Q: The target is HypA from Chloroflexota, a maturation factor that helps deliver nickel to hydrogenases. Where on it does this 81-residue minibinder sit?

Target: MHEYSITESLLSLALEKASEARAGKITRINLVVGELAGVVGECVQFYFDAISQETIARGARLSFEMRPTKVRCQKCQTVFSPDGHDWSCPGCREMAVEIVSGRECFMESIEVE

Starting binder: VQRARPPKDEQSLEEYFRRHPPSVAGFLEQLLRKFRKGPTAALKAKWLFLLRRLLDNEEDEEDKALIREAIREVEEEPLNN

Co-folded model of the target and the binder:
Amino acid sequence: MHEYSITESLLSLALEKASEARAGKITRINLVVGELAGVVGECVQFYFDAISQETIARGARLSFEMRPTKVRCQKCQTVFSPDGHDWSCPGCREMAVEIVSGRECFMESIEVE
Amino acid sequence: VQRARPPKDEQSLEEYFRRHPPSVAGFLEQLLRKFRKGPTAALKAKWLFLLRRLLDNEEDEEDKALIREAIREVEEEPLNN
């Protein structure tokens, strides 16, 4: 998922939820982003500033909570944080792992007026 | 002032994008409209970085071509002071 698609979806979803709350302005948007999502928050903020100009989200601050990568060994079920270059299980050295966190990309909440 | 939280099944941006896919052409036009209003050297460098990143992540050849055209426009735009 790329920064432009995240930014477009974020704006659209934030406006939708602000409308449901009958808000006149969005002041902050709180996101949770995983380490593996490949998202550069600075890119998202720059795109957002450009596309939000004529909306009630203009000037809203994006807040990013980063989530670490956790994987589960498919052989022995050990959950571990992989070394950036070595994803093998520390217990059994199996390379077959399941990602259990680190791919998050969601809007947790918005702050409105 | 209040905080609104979407239900968990409505928080995913990936799911939202899948249901409402944005147009790359439309997104590029919005970016370029902002750039054209005030092309400084700093803004030009930031837009080129973002556009090149967008190009690197795009797989569709028609969309790549649009992104390359946008990059060319930014590279060739005369700077404001």

A: It lies across a helical face and pairs with a neighbouring strand. All structures and outcomes here come from computation, not laboratory measurement.

Q: True or false: the binder replacement N57→V would improve on the starting design.

A: False, the two are predicted to tie, so the start stays. Valine, in the binder's third helix, still touches target H2 but loses a backbone hydrogen bond to it, suggesting that bond adds little.

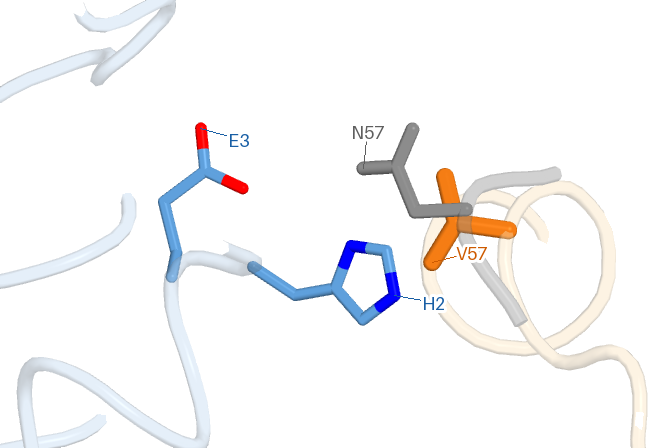
N57→V near target H2 and E3, with the old side chain gray, the new one orange and target residues blue. Each close-up shows one of several predicted models, with close polar atoms joined by dashes; only those that persist from model to model count as bonds in the text.

Q: Which way does V1→A/L13→P/F27→V shift affinity?

A: Downward, by prediction. Binder V1 originally touches target E113, while binder L13 and F27 occupy largely hydrophobic patches. The candidate has no reliable pose. Proline cannot donate a backbone hydrogen bond and valine is smaller than phenylalanine, so either could contribute.

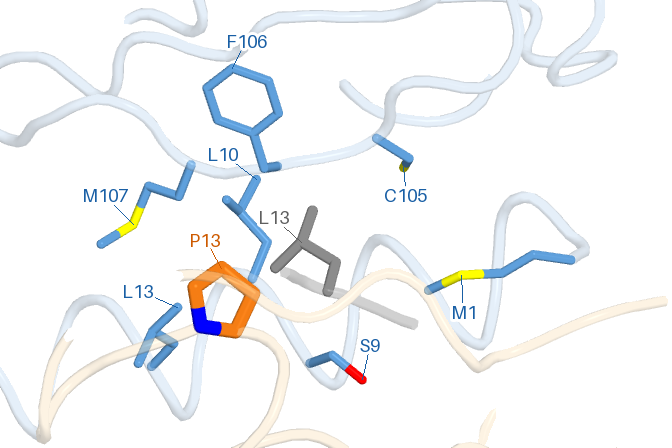
L13→P, overlaid on the earlier pose, near target S9, L10, C105 and F106.

Q: Is the effect of A4→I/W47→T positive, negative or null?

A: Positive in the predictions, and both replacements carry forward. On the binder's strand, isoleucine keeps the backbone hydrogen bond to target I110 and also reaches A21 and V112. Binder position 47 only grazes the target before and after. Fuller hydrophobic packing is the likely explanation, though neither replacement is tested alone.

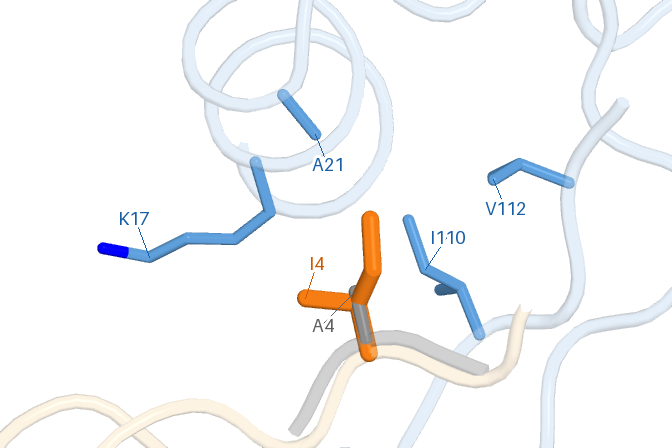
A4→I among target K17, A21, I110 and V112.

Q: Following E58→W, how does the binder compare with the best design so far?

A: It is expected to bind comparably, so E58 stays. Tryptophan in this loop rests against target Y4, which glutamate only brushes, but the added contact brings no evident benefit.

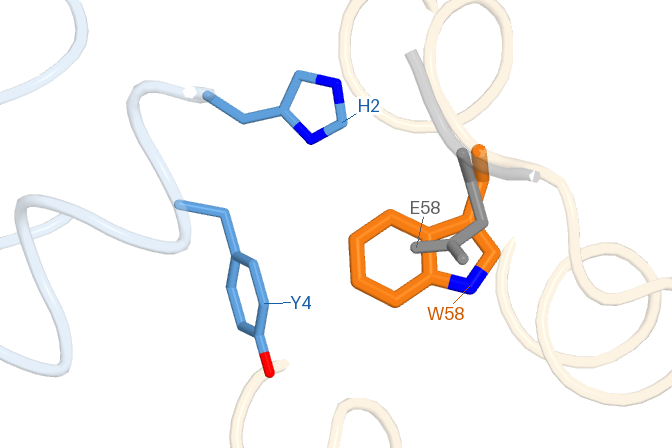
E58→W beside target H2 and Y4.

Q: I need a binder at least as good as the best design so far. Does R3→K/P22→Y/F27→N clear that bar?

A: No, its predicted binding falls short. Lysine loses arginine's salt bridge to target E108 and hydrogen bond to S109, while tyrosine adds contact with target S5. Asparagine hydrogen-bonds to target Y47 but abandons Y4, E8 and I51. The losses seem to outweigh the gains.

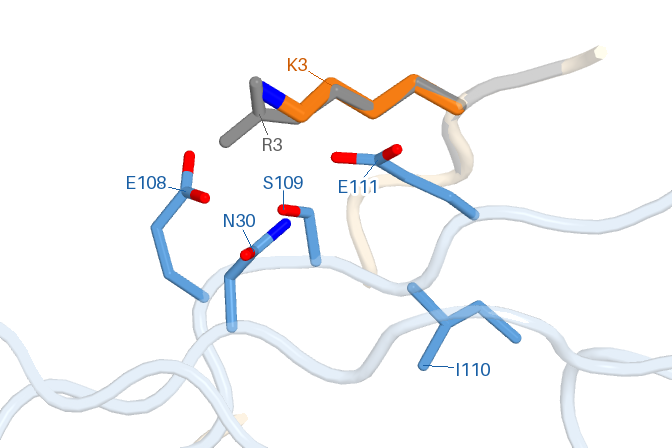
R3→K near target E108, S109 and E111.

Q: Does Q2→K outperform the best design so far?

A: No, they perform alike in the model, and it is not adopted. Both residues lie against target V112 and bond to it backbone to backbone, which needs no particular side chain.

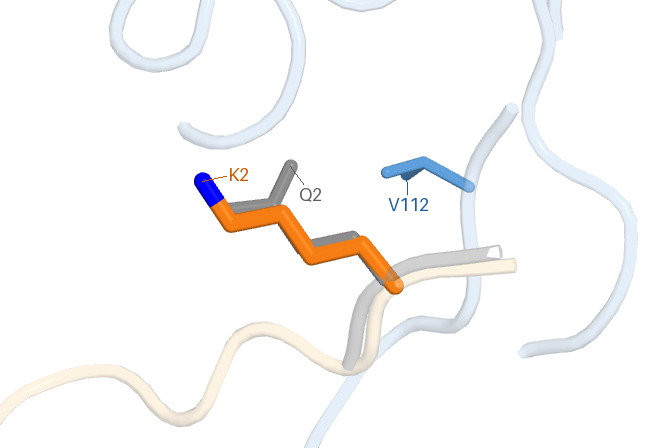
Q2→K beside target V112.

Q: True or false: L13→H/F17→L/F49→Y would bind better.

A: False, it is predicted to bind far worse, and cannot be placed with confidence. Beforehand, binder L13 nestles against target L10 and F106, binder F17 meets target M1 and S5, and binder F49 skims target C43. Polar histidine may suit leucine's greasy site poorly, but its effect is not isolated.

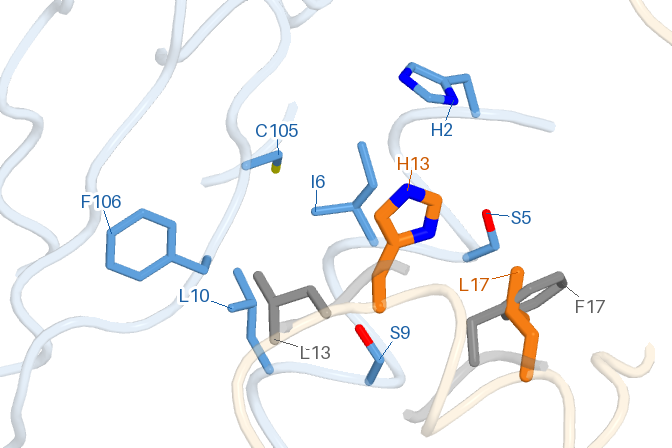
L13→H/F17→L near target S5, S9, L10 and F106.

Q: In which direction does L13→G/K34→E move affinity?

A: Predicted affinity drops steeply, and no dependable pose emerges. Glycine removes leucine's packing and may loosen the binder's first helix. Binder K34 lies against target D49 and A50, so glutamate there could also bring like charges together.

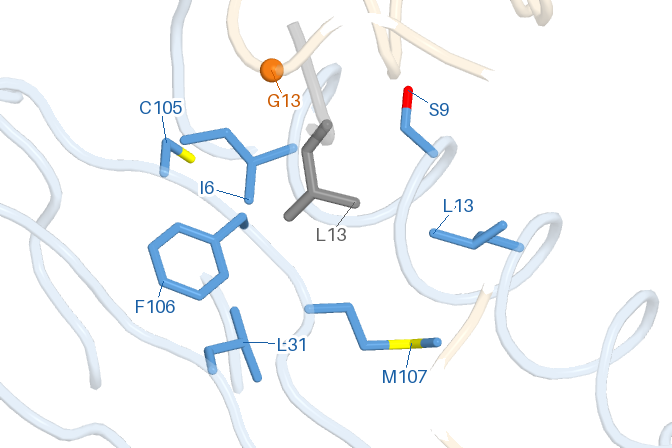
L13→G, overlaid on the earlier pose, near target I6, S9, C105 and F106.

Q: Is E14→W/F27→I positive, negative or null for affinity?

A: Strongly negative, as computed. Tryptophan trades target M1 for I6, A37, C105 and a hydrogen bond to the R103 backbone. Isoleucine keeps target Y4 and Y47 but loses E8 and I51, and binder V24 leaves target Y4. The new contacts may not compensate for removing phenylalanine's ring.

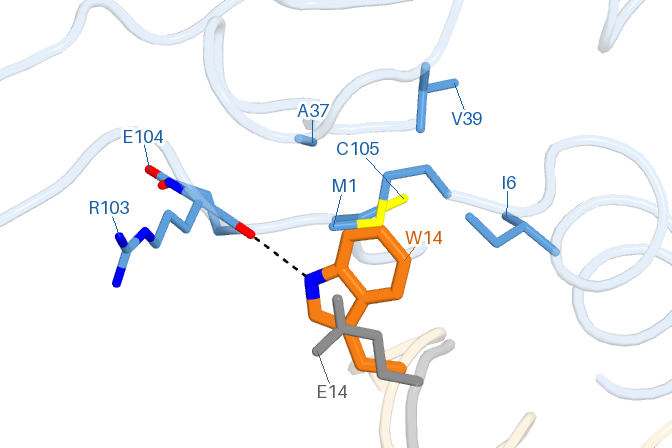
E14→W among target M1, I6, A37, R103 and C105.

Q: How does the binder fare after E10→R/K46→H?

A: It is predicted to bind far worse. Binder E10 forms a salt bridge with target K17, which arginine could turn into repulsion, and binder K46 leans on target F46. Without a trustworthy pose for the candidate, the cause remains uncertain.

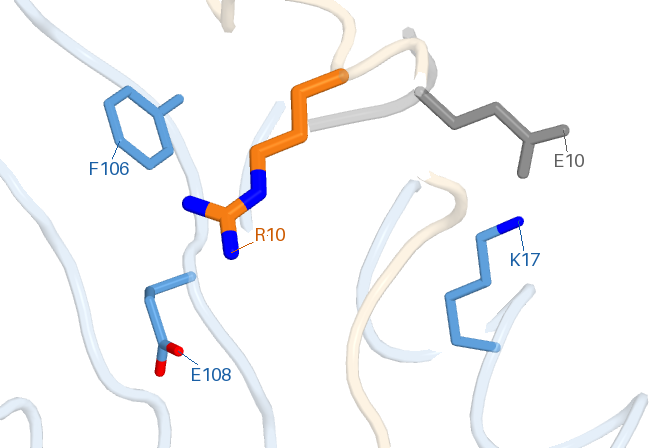
E10→R near target K17, F106 and E108.

Q: Does L13→T at least match the best design so far?

A: No, it is expected to fall far short. Leucine contacts target S9, L10, C105 and F106, and bonds backbone to backbone with C105. Threonine hydrogen-bonds to that backbone but packs only against L10. This lone replacement suggests the site needs leucine's hydrophobic bulk.

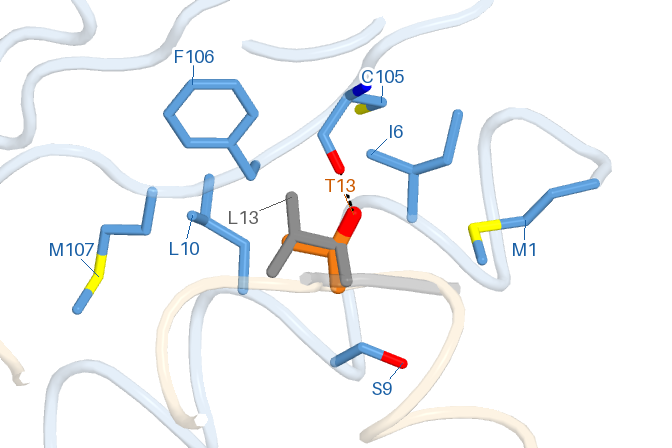
L13→T among target S9, L10, C105 and F106.

Q: Does I4→V/F17→D/K46→A come out ahead?

A: No, it underperforms in the predictions. Valine loses target A21 and V112. Aspartate exchanges packing on target M1 and S5 for a hydrogen bond to S9, while alanine still touches target F46. Binder Y16 also loses its hydrogen bond to target E16. Reduced nonpolar contact plausibly contributes.

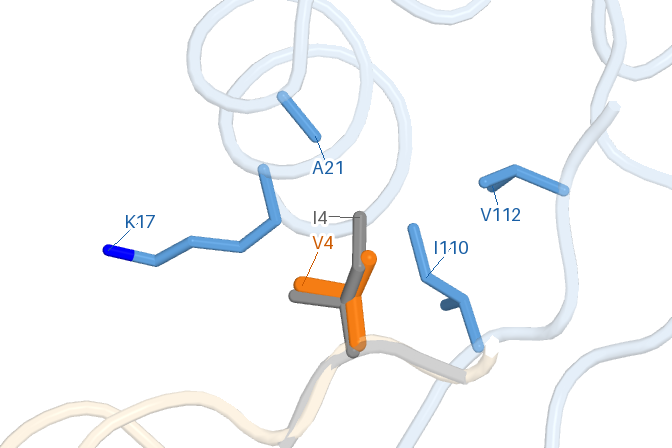
I4→V near target A21, I110 and V112.

Q: True or false: Q30→R would outperform the best design so far.

A: True, by a wide predicted margin, and it carries forward. Arginine, in the binder's second helix, keeps glutamine's contact with target I51 and adds a salt bridge to E8. Binder K34 also gains target Q53. Arginine's long stem and positive tip appear well suited to a hydrophobic spot with an acid nearby.

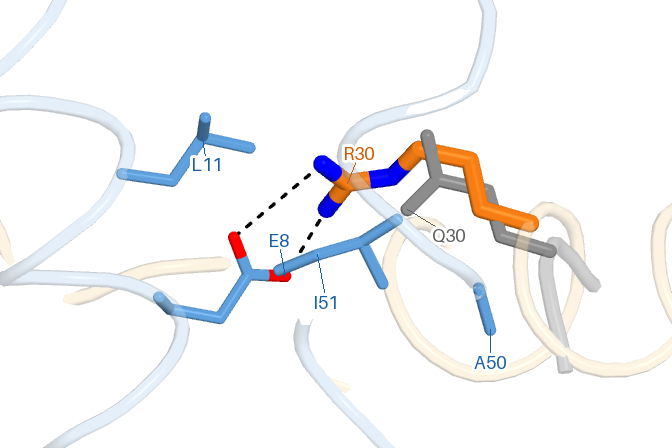
Q30→R near target E8, L11, A50 and I51.

Q: Which way does L54→M shift affinity?

A: Neither way, by prediction, so leucine stays. Both side chains rest on target Y4 from the binder's third helix, and their similar size and hydrophobicity probably make them interchangeable.

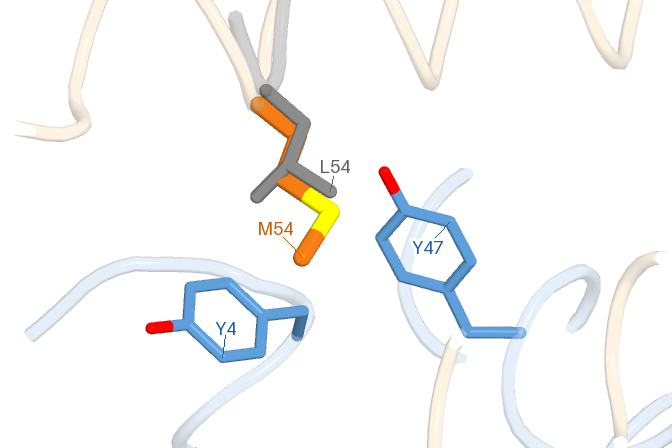
L54→M beside target Y4 and Y47.

Q: Is the effect of E14→M/F27→M positive, negative or null?

A: The computed effect is sharply negative. Binder position 14 still touches target M1, but methionine at 27 keeps only target E8, losing Y4, Y47 and I51. Binder V24, K34 and L50 lose interactions too. A flexible chain seems a poor substitute for the ring, although the paired replacement prevents firm attribution.

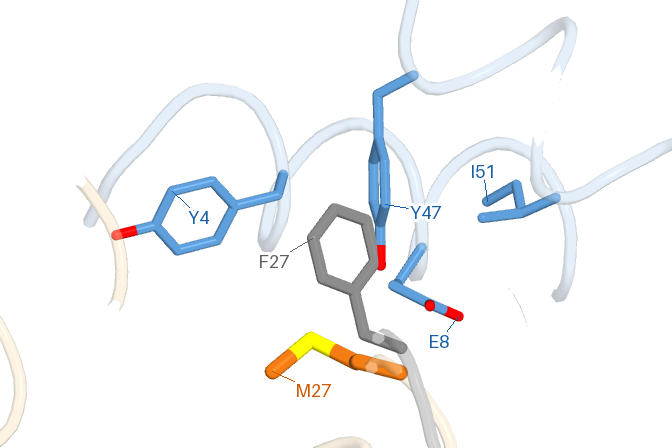
F27→M among target Y4, E8, Y47 and I51.

Q: Following Q11→F, how does binding compare?

A: It is predicted to be far weaker. Glutamine in this binder loop lies against target F106 and M107 and shares a backbone hydrogen bond with M107. Phenylalanine makes no lasting contact, and binder P6 also loses target M107. Perhaps the loop cannot seat a bulky ring.

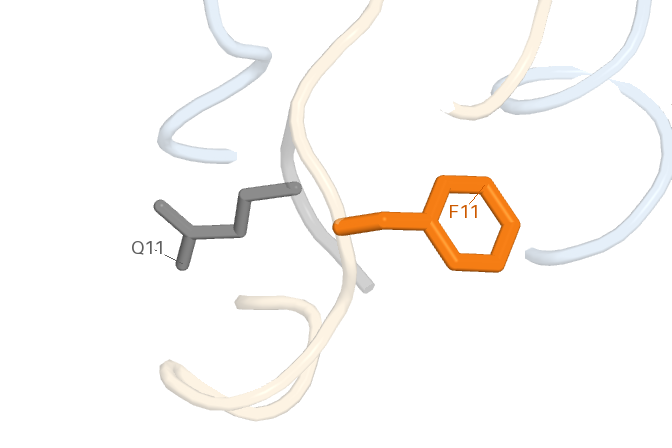
Q11→F, with the old binder overlaid on the new pose and no target residue close enough to draw.

Q: Is V1→S/Q2→K/P22→G at least as good as the best design so far?

A: Yes, it is predicted to surpass it, and all three carry forward. Binder position 1 stays peripheral, and lysine, neutral alone earlier, preserves the pairing with target V112. Glycine gives up proline's packing on target Y4 and E8 and its backbone hydrogen bond to Y4. However, target Y4 gains a backbone hydrogen bond from binder V24 and contact with binder F17, while binder L13 reaches target M1. A more flexible loop may let its neighbours settle, but glycine's role is not isolated.

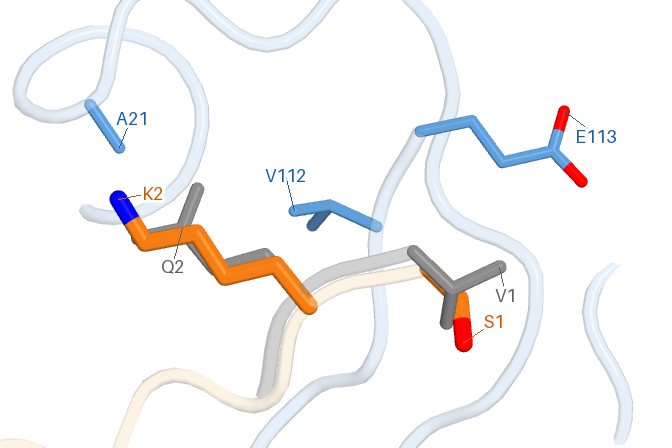
V1→S/Q2→K near target A21, V112 and E113.

Q: Does I4→Q/Q11→M/Y16→R outperform that design?

A: No, its modelled binding is far worse. Glutamine at 4 loses target V112, and methionine loses packing on target M107, though both keep their backbone bonds. Arginine retains tyrosine's packing, hydrogen-bonds to target S12 and replaces a hydrogen bond to E16 with a salt bridge. Those polar gains apparently cannot offset looser packing along the strand.

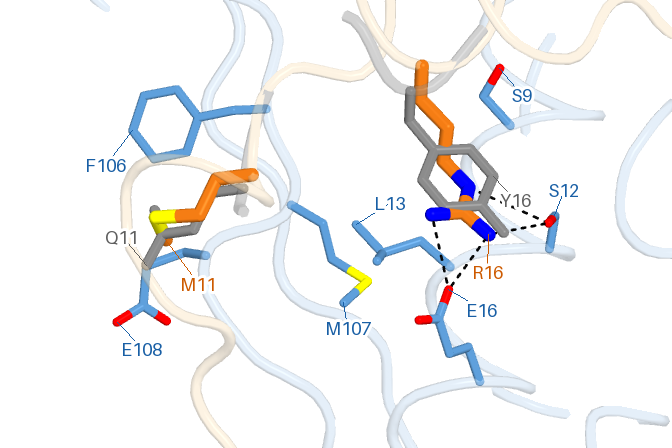
Q11→M/Y16→R near target S12, E16, F106 and M107.

Q: True or false: E10→V/Q11→E/K44→R would improve binding.

A: False, it is expected to underperform. Valine loses the salt bridge to target K17. Glutamate at 11 merely grazes target F106 and loses the backbone bond to M107, possibly because target E108 repels it. Binder position 44 makes no consistent contact either way.

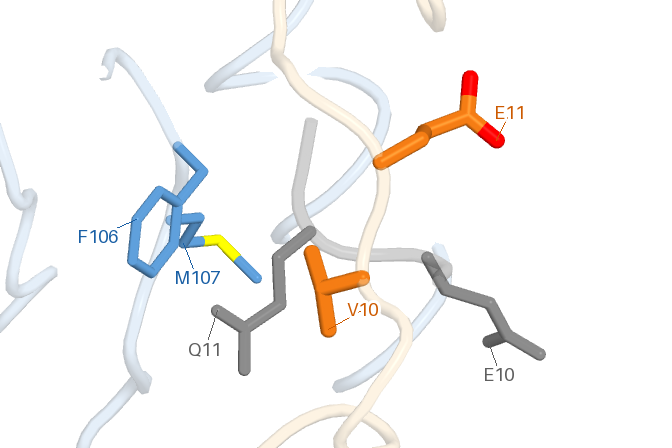
E10→V/Q11→E near target F106 and M107, with the old binder overlaid on the new pose.

Q: Which design is best overall?

A: The one carrying V1→S/Q2→K/A4→I/P22→G/Q30→R/W47→T. It is predicted to bind far better than the start, with a confidently modelled interface.

Its sequence: SKRIRPPKDEQSLEEYFRRHPGSVAGFLERLLRKFRKGPTAALKAKTLFLLRRLLDNEEDEEDKALIREAIREVEEEPLNN

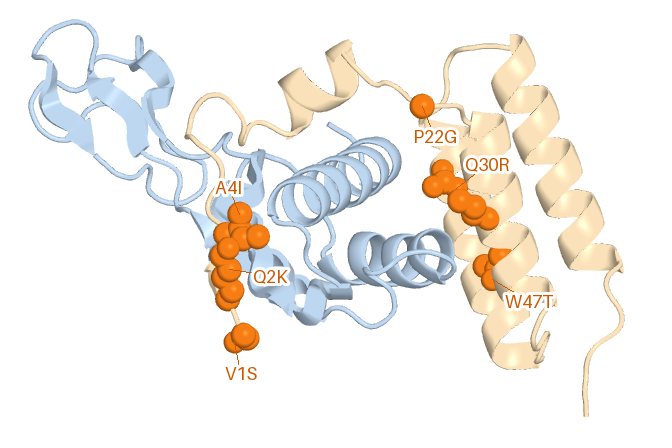
The final complex, with the target pale blue, the binder pale orange and side chains that differ from the start as orange spheres.

Q: What does this target want from a binder?

A: The predictions favor a strand paired with target I110 and V112, with a sizeable hydrophobic side chain such as isoleucine at binder position 4. They favor leucine at 13 against target L10 and F106, and phenylalanine at 27 among target Y4, Y47 and I51. Around these, glutamine at 11 holds the loop against target M107, arginine at 30 pairs with target E8, and glutamate at 10 pairs with target K17.

The evidence is clearest for binder positions 11, 13 and 30, where single replacements have large effects. Positions 2, 54, 57 and 58 tolerate the replacements tried, and glycine at 22 may help. The predictions argue against shrinking binder L13 or making it polar, and against a bulky ring at 11. Less directly, they discourage removing the ring at 27 or the negative charge at 10, and trading close hydrophobic packing for extra polar bonds.